Engineer: How does a nanobody grip a surface where greasy side chains sit among polar and charged ones? The target is a thioredoxin family protein from Bacillaceae.

Target sequence: MIQEVNQQQLIQRIFKREQAVIFFHTPLCGTCKLANQMLEIALAVFSDQEKPMVLSGNINQMPTTAKQWKVKSVPCLAFLEDGKLVKMLYSFRTVDHIYGEIKKFYK

Starting nanobody: QVQLQESGGGLVQAGGSLRLSCAASGRTSSIDLMGWFRQAPGTEREFVAAIAWSDGSTYYADSVKGRFTISIDKAKNTVYLQMNSLKPEDTAVYYCAAGAVTYSRDGGTYWGQGTQVTVSS

Modelled complex:
Amino acid sequence: MIQEVNQQQLIQRIFKREQAVIFFHTPLCGTCKLANQMLEIALAVFSDQEKPMVLSGNINQMPTTAKQWKVKSVPCLAFLEDGKLVKMLYSFRTVDHIYGEIKKFYK
Amino acid sequence: QVQLQESGGGLVQAGGSLRLSCAASGRTSSIDLMGWFRQAPGTEREFVAAIAWSDGSTYYADSVKGRFTISIDKAKNTVYLQMNSLKPEDTAVYYCAAGAVTYSRDGGTYWGQGTQVTVSS
């Protein structure tokens, strides 16, 4: 499922060279709520054996990451490989698009 | 290439203080996270503290909050860890870490070779 992380937890994952997909949002963001629903539906398509790790973060509580990754807006998906930001998606488009992007990244 | 050199470790009695230094030669702007980790024998390397180079924001493990202070000297490309009120459980090899945070050729996380800190009771 989707696991919530705070600023310190994300920093530790960066140092540990982790791979993850991170959904950034803010409170009272209607488009974030829609994007989260699309993300949940996309993740439900994966089998339990293939279920990827997806993290969620309130960007207002993560100012260091917002600045370092130059996060322009929410909602967005950030793709972390070897502890580094390698891709940022701001356009969620469709459930199929989200599923495809996540599946491609974890392949 | 970033090279990290720790210094300042040693033997100290419980309640004492030490200041660790980490010289970060070759650091570029893509490497904006600096930190300290520690590892006792038979354990995993654990997070101690981190600082964002650009704005000075700091983060601490709960076990060291109020006792340890991370800081930077940008002119010397050096990160410090001031360790006060040391306890025997702080005994470990302390590693400086540097993290590339944006898409770059810098290759992720860099580690120093470590400096031993031993706190006797």

Analyst: The site spans two helical stretches, a strand and nearby loops. All structures and binding effects here are computed predictions, not measurements. Numbering is sequential along each chain, with no antibody scheme. Each round modifies the working design, and its mutations carry forward only if computed binding goes up.

Engineer: We begin in CDR3, with alanine 100 to aspartate and glycine 108 to glutamate. Ala100 rests on target Lys84, while Gly108 grazes target Arg17, Asp82 and Lys84.

Analyst: Computed binding goes down sharply, and no reliable pose emerges. Two new acids near target Asp82 may bring repulsion or crowding.

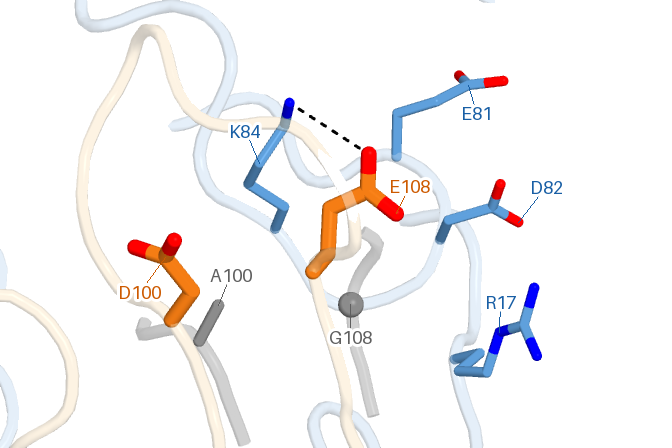
Glycine 108 to glutamate and alanine 100 to aspartate near target Arg17, Asp82 and Lys84, with old side chains gray, new ones orange and target residues blue. In every panel, a dashed line is a polar contact in that particular model; a bond that most other predictions lack is treated as absent in the text.

Engineer: What about threonine 102 to serine and threonine 109 to valine, also in CDR3? Thr102 is peripheral. Thr109 contacts target Phe15 and Arg17 and hydrogen-bonds to the backbone of target Ile14 and Phe15.

Analyst: Computed binding goes up, so both join the working design. Val109 packs against target Ile14, Phe15, Arg17 and Gly83, with a backbone hydrogen bond to Arg17. A methyl may suit this greasy spot better than a hydroxyl, though Ser102 could contribute.

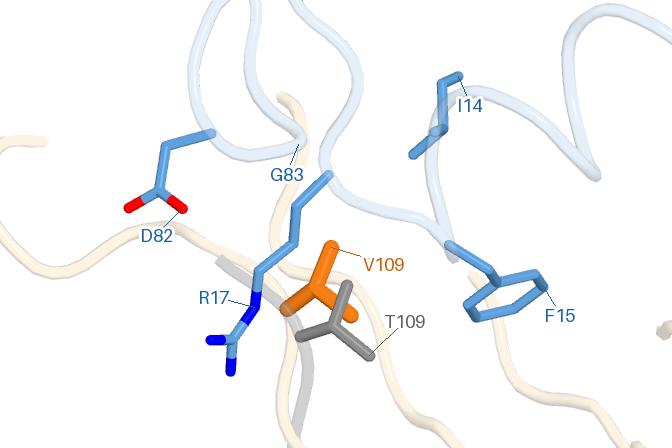
Threonine 109 to valine beside target Ile14, Phe15 and Arg17.

Engineer: Next come leucine 33 to glycine in CDR1 and serine 57 to valine in CDR2. Leu33 lies against target Ile11 and Phe15, and Ser57 skims target Thr64.

Analyst: Computed binding goes far down, without a dependable pose. Removing the leucine probably leaves a hydrophobic gap.

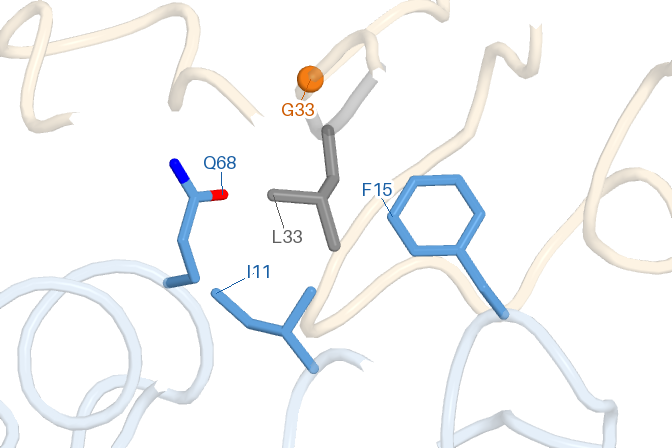
Leucine 33 to glycine near target Ile11, Phe15 and Gln68.

Engineer: And glycine 99 to alanine with alanine 100 to serine? These CDR3 residues only brush the target, Gly99 at Phe15 and Ala100 at Gly83 and Lys84.

Analyst: Up goes computed binding, and both are kept. Ala99 now packs on target Phe15, while Ser100 stays marginal. The added methyl plausibly fills space beside the ring.

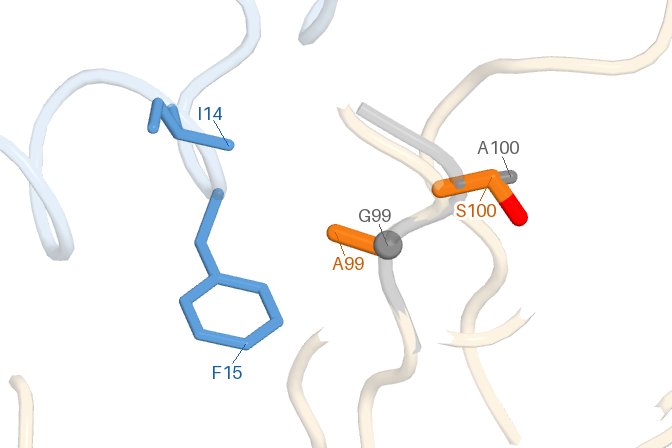
Glycine 99 to alanine and alanine 100 to serine near target Ile14 and Phe15.

Engineer: Consider aspartate 55 to lysine in CDR2 with valine 109 to phenylalanine. Asp55 hardly reaches target Lys67, and Val109 sits against target Phe15 and Arg17.

Analyst: Computed binding goes down steeply. Phe109 touches more of the target, but its backbone hydrogen bond goes, and binder Trp111 leaves target Phe15. Lys55 meets target Lys67. Excess bulk and like charges could both hurt.

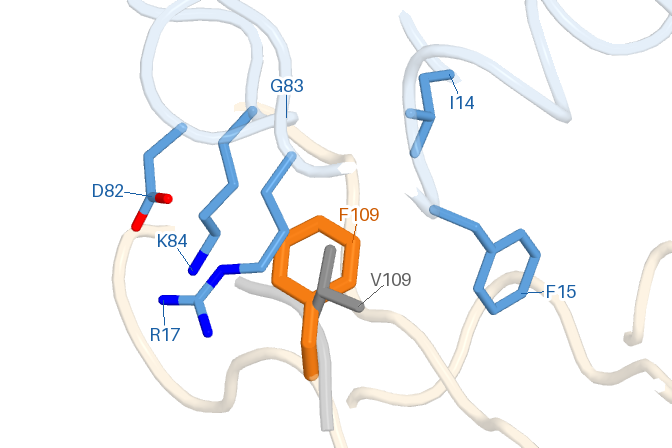
Valine 109 to phenylalanine among target Ile14, Phe15, Arg17 and Lys84.

Engineer: How about tyrosine 59 to glutamate in CDR2 and valine 101 to asparagine in CDR3? Tyr59 covers target Gln7, Gln8 and Ile11 and hydrogen-bonds to Thr64. Val101 contacts target Ile14, Gln68 and Trp69, with backbone hydrogen bonds to Trp69 and Leu85.

Analyst: Computed binding goes down heavily. Glu59 retains only target Gln7 and Ile11, and Asn101 makes no lasting contact. Two nonpolar anchors seem to weaken together.

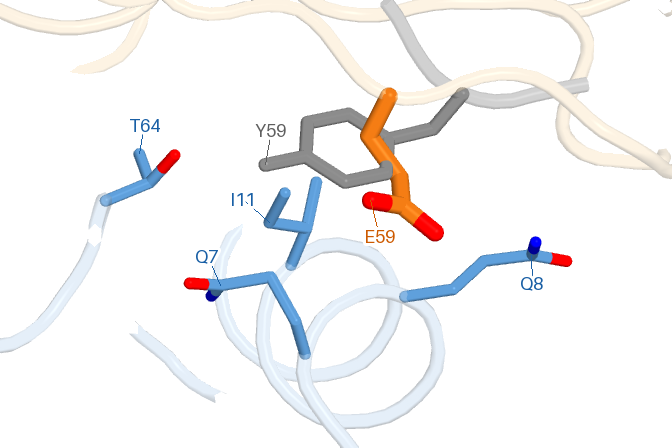
Tyrosine 59 to glutamate beside target Gln7, Gln8, Ile11 and Thr64.

Engineer: Suppose we take leucine 33 to histidine and valine 109 to aspartate. Both contact target Phe15, with Leu33 now also on target Gln68.

Analyst: Computed binding goes a long way down, and the pose is uncertain. Polar groups against that ring likely give up water for little return.

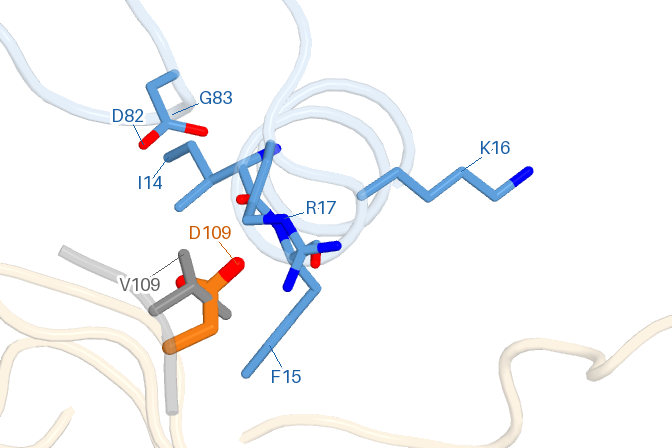
Valine 109 to aspartate near target Ile14, Phe15 and Arg17.

Engineer: What of tyrosine 59 to arginine and glycine 108 to leucine? Tyr59 spans target Gln7, Gln8 and Ile11, while Gly108 just skirts target Asp82 and Lys84.

Analyst: Computed binding goes down sharply. The pose shifts, putting Arg59 near the like charge of target Lys16 and Leu108 against target Ile14, Trp69 and Gly83. Losing the ring or adding bulk could drive that move.

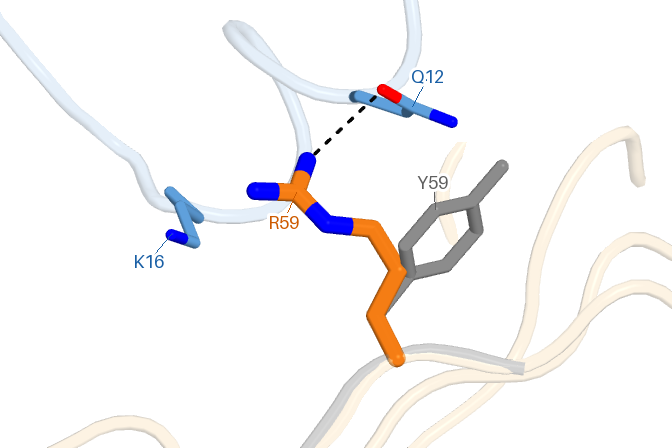
Tyrosine 59 to arginine near target Gln12 and Lys16, with the old binder laid onto the new pose.

Engineer: Now aspartate 32 to phenylalanine in CDR1 and serine 54 to glycine in CDR2. Asp32 contacts target Gln68 and makes a backbone hydrogen bond with it. Ser54 grazes target Lys67.

Analyst: Computed binding goes down. Gly54 gains a backbone hydrogen bond to target Lys67, but Phe32 merely leans on Gln68, and binder Val101 loses its bond to target Trp69. The losses apparently outweigh the gain.

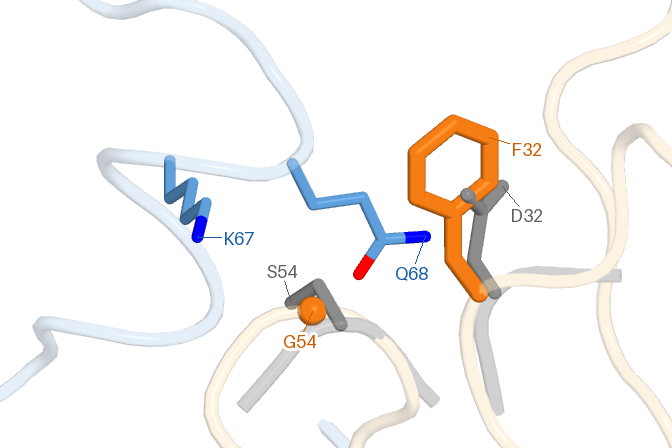
Aspartate 32 to phenylalanine and serine 54 to glycine beside target Lys67 and Gln68.

Engineer: What happens with tyrosine 103 to glycine and serine 104 to histidine in CDR3? Tyr103 lies on target Leu85 and Val86, and Ser104 has a backbone hydrogen bond to target Lys84.

Analyst: Computed binding holds about level, so neither is kept. Both new residues make little contact, while binder Val101 shifts onto target Lys84 and Leu85, perhaps compensating.

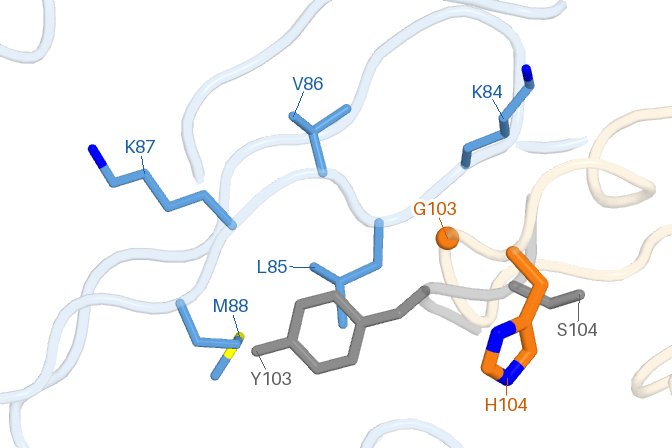
Tyrosine 103 to glycine and serine 104 to histidine along target Lys84, Leu85 and Val86.

Engineer: And serine 102 to proline with tyrosine 103 to tryptophan? Ser102 brushes target Gln68, Lys84 and Leu85, next to Tyr103 on the same strand.

Analyst: Here computed binding goes down. Pro102 packs on target Trp69 and Leu85, and Trp103 on target Leu85, Lys87 and Met88. But binder Val101 loses target Ile14, Gln68 and its Trp69 bond, suggesting a distorted loop.

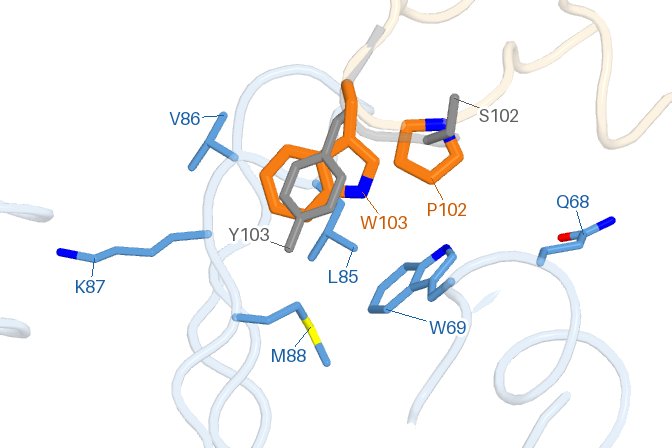
Tyrosine 103 to tryptophan and serine 102 to proline near target Trp69, Leu85, Lys87 and Met88.

Engineer: Take leucine 33 to glutamate and aspartate 55 to asparagine. Leu33 contacts target Ile11, Phe15 and Gln68, whereas Asp55 scarcely meets target Lys67.

Analyst: Computed binding goes far down, with no trustworthy pose. A charge in that oily patch is the likelier cause.

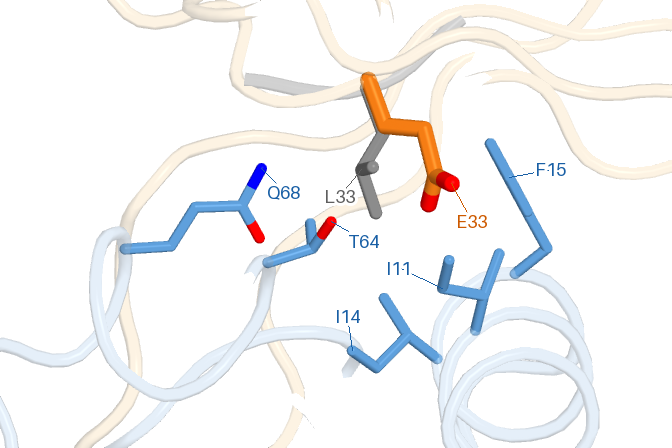
Leucine 33 to glutamate near target Ile11, Phe15 and Gln68, with the variant laid onto the earlier pose.

Engineer: What about leucine 33 to tyrosine with glycine 35 to histidine? Gly35, also in CDR1, grazes target Phe15, which Leu33 packs against.

Analyst: Computed binding goes down severely, and no clear pose forms. Two rings may overfill the space.

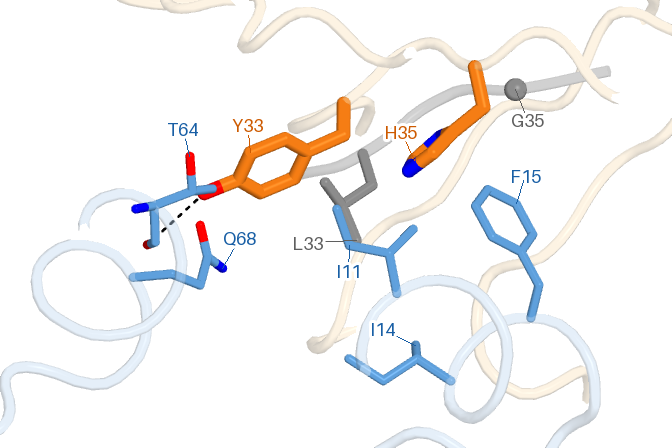
Leucine 33 to tyrosine and glycine 35 to histidine near target Ile11, Ile14 and Phe15.

Engineer: Then leucine 33 to aspartate and tyrosine 103 to phenylalanine? The old residues rest on the target's Ile11–Phe15 patch and its strand, respectively.

Analyst: Computed binding goes down, though a pose survives. Asp33 keeps target Phe15 and hydrogen-bonds to Gln68 but loses Ile11, and Phe103 has no steady contact. That new bond may partly offset the lost packing.

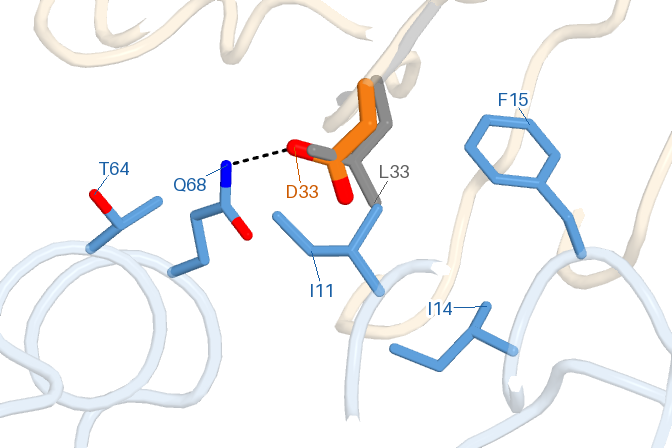
Leucine 33 to aspartate beside target Ile11, Phe15 and Gln68.

Engineer: How does leucine 33 to glutamate fare with valine 109 to threonine? Both old side chains touch target Phe15.

Analyst: Computed binding goes down steeply, leaving no credible pose. The starting design accommodates Thr109, so suspicion falls mainly on Glu33.

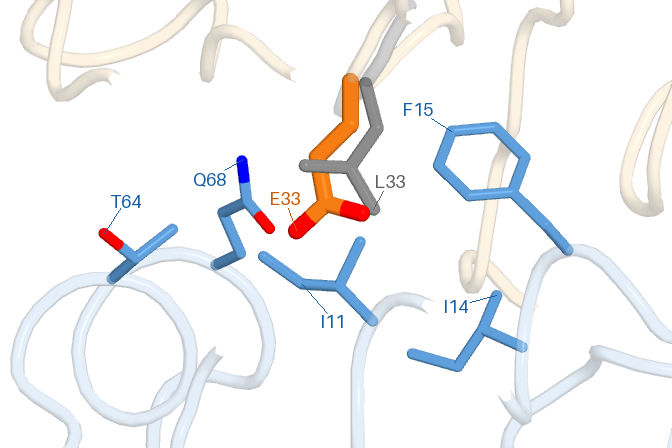
Leucine 33 to glutamate near target Ile11, Ile14 and Phe15.

Engineer: Consider aspartate 55 to glutamate and tyrosine 59 to tryptophan. Asp55 skims target Lys67. Tyr59 covers target Gln7, Gln8 and Ile11 and hydrogen-bonds to Thr64.

Analyst: Computed binding goes up, and the working design takes both. Trp59 packs against all four of tyrosine's partners, while Glu55 supplies a hydrogen bond to target Thr64. A broader ring and a longer acid may complement each other.

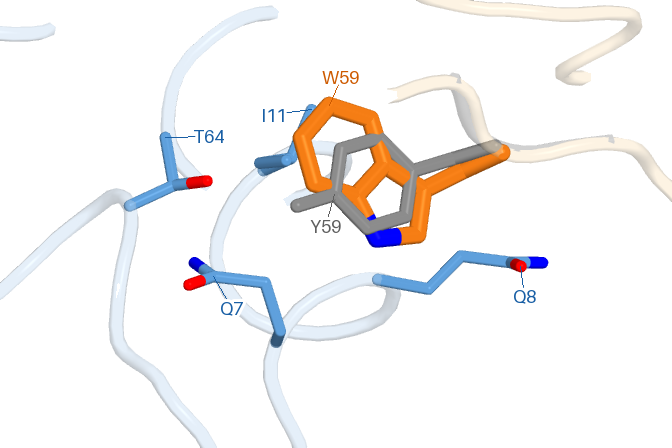
Tyrosine 59 to tryptophan against target Gln7, Gln8, Ile11 and Thr64.

Engineer: And serine 57 to phenylalanine with glycine 107 to serine in CDR3? They lightly touch target Thr64 and Lys84, respectively.

Analyst: Computed binding goes down. Phe57 stays marginal, and Ser107 packs on target Lys84, but binder Ser104 loses its bond there. Binder Glu55 trades target Thr64 for a salt bridge with Lys67, which may be worth less than the lost bonds.

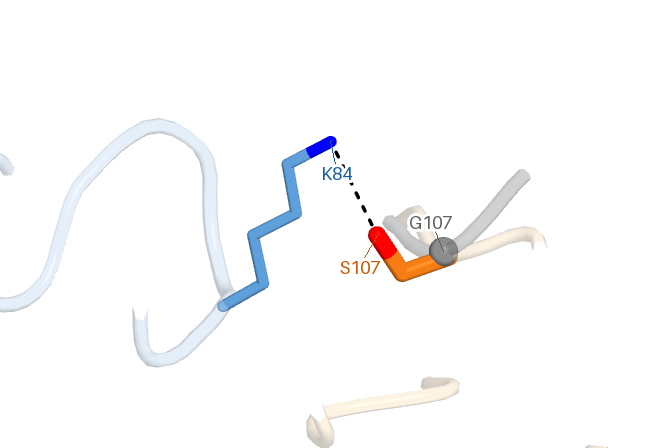
Glycine 107 to serine beside target Lys84.

Engineer: Which design comes out best?

Analyst: The one carrying Glu55, Trp59, Ala99, Ser100, Ser102 and Val109. Its computed binding is far above the start's, with a confidently predicted interface.

Final nanobody: QVQLQESGGGLVQAGGSLRLSCAASGRTSSIDLMGWFRQAPGTEREFVAAIAWSEGSTWYADSVKGRFTISIDKAKNTVYLQMNSLKPEDTAVYYCAAASVSYSRDGGVYWGQGTQVTVSS

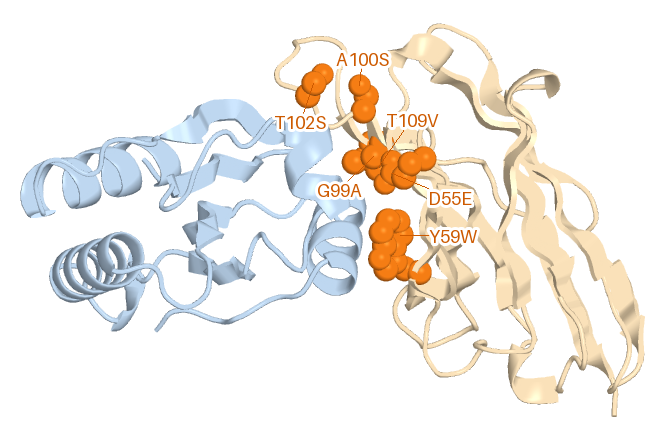
The whole final complex, with the target pale blue, the binder pale orange and side chains that differ from the start as orange spheres.

Engineer: So what does this target want?

Analyst: The predictions favor a snug nonpolar collar around target Phe15: binder Leu33, Ala97, Ala99 and Val109, backed by framework Phe37 and Trp111. They favor a broad aromatic at binder position 59 over target Ile11, an acid at 55 reaching target Thr64, and valine at 101 with backbone bonds to target Trp69 and Leu85. Binder Tyr103 looks more dispensable.

They disfavor replacing Leu33, charge at 59, charge or bulk at 109, large residues at 108, and extra contacts that cost backbone hydrogen bonds. Because the mutations come in pairs, each position's role remains an inference.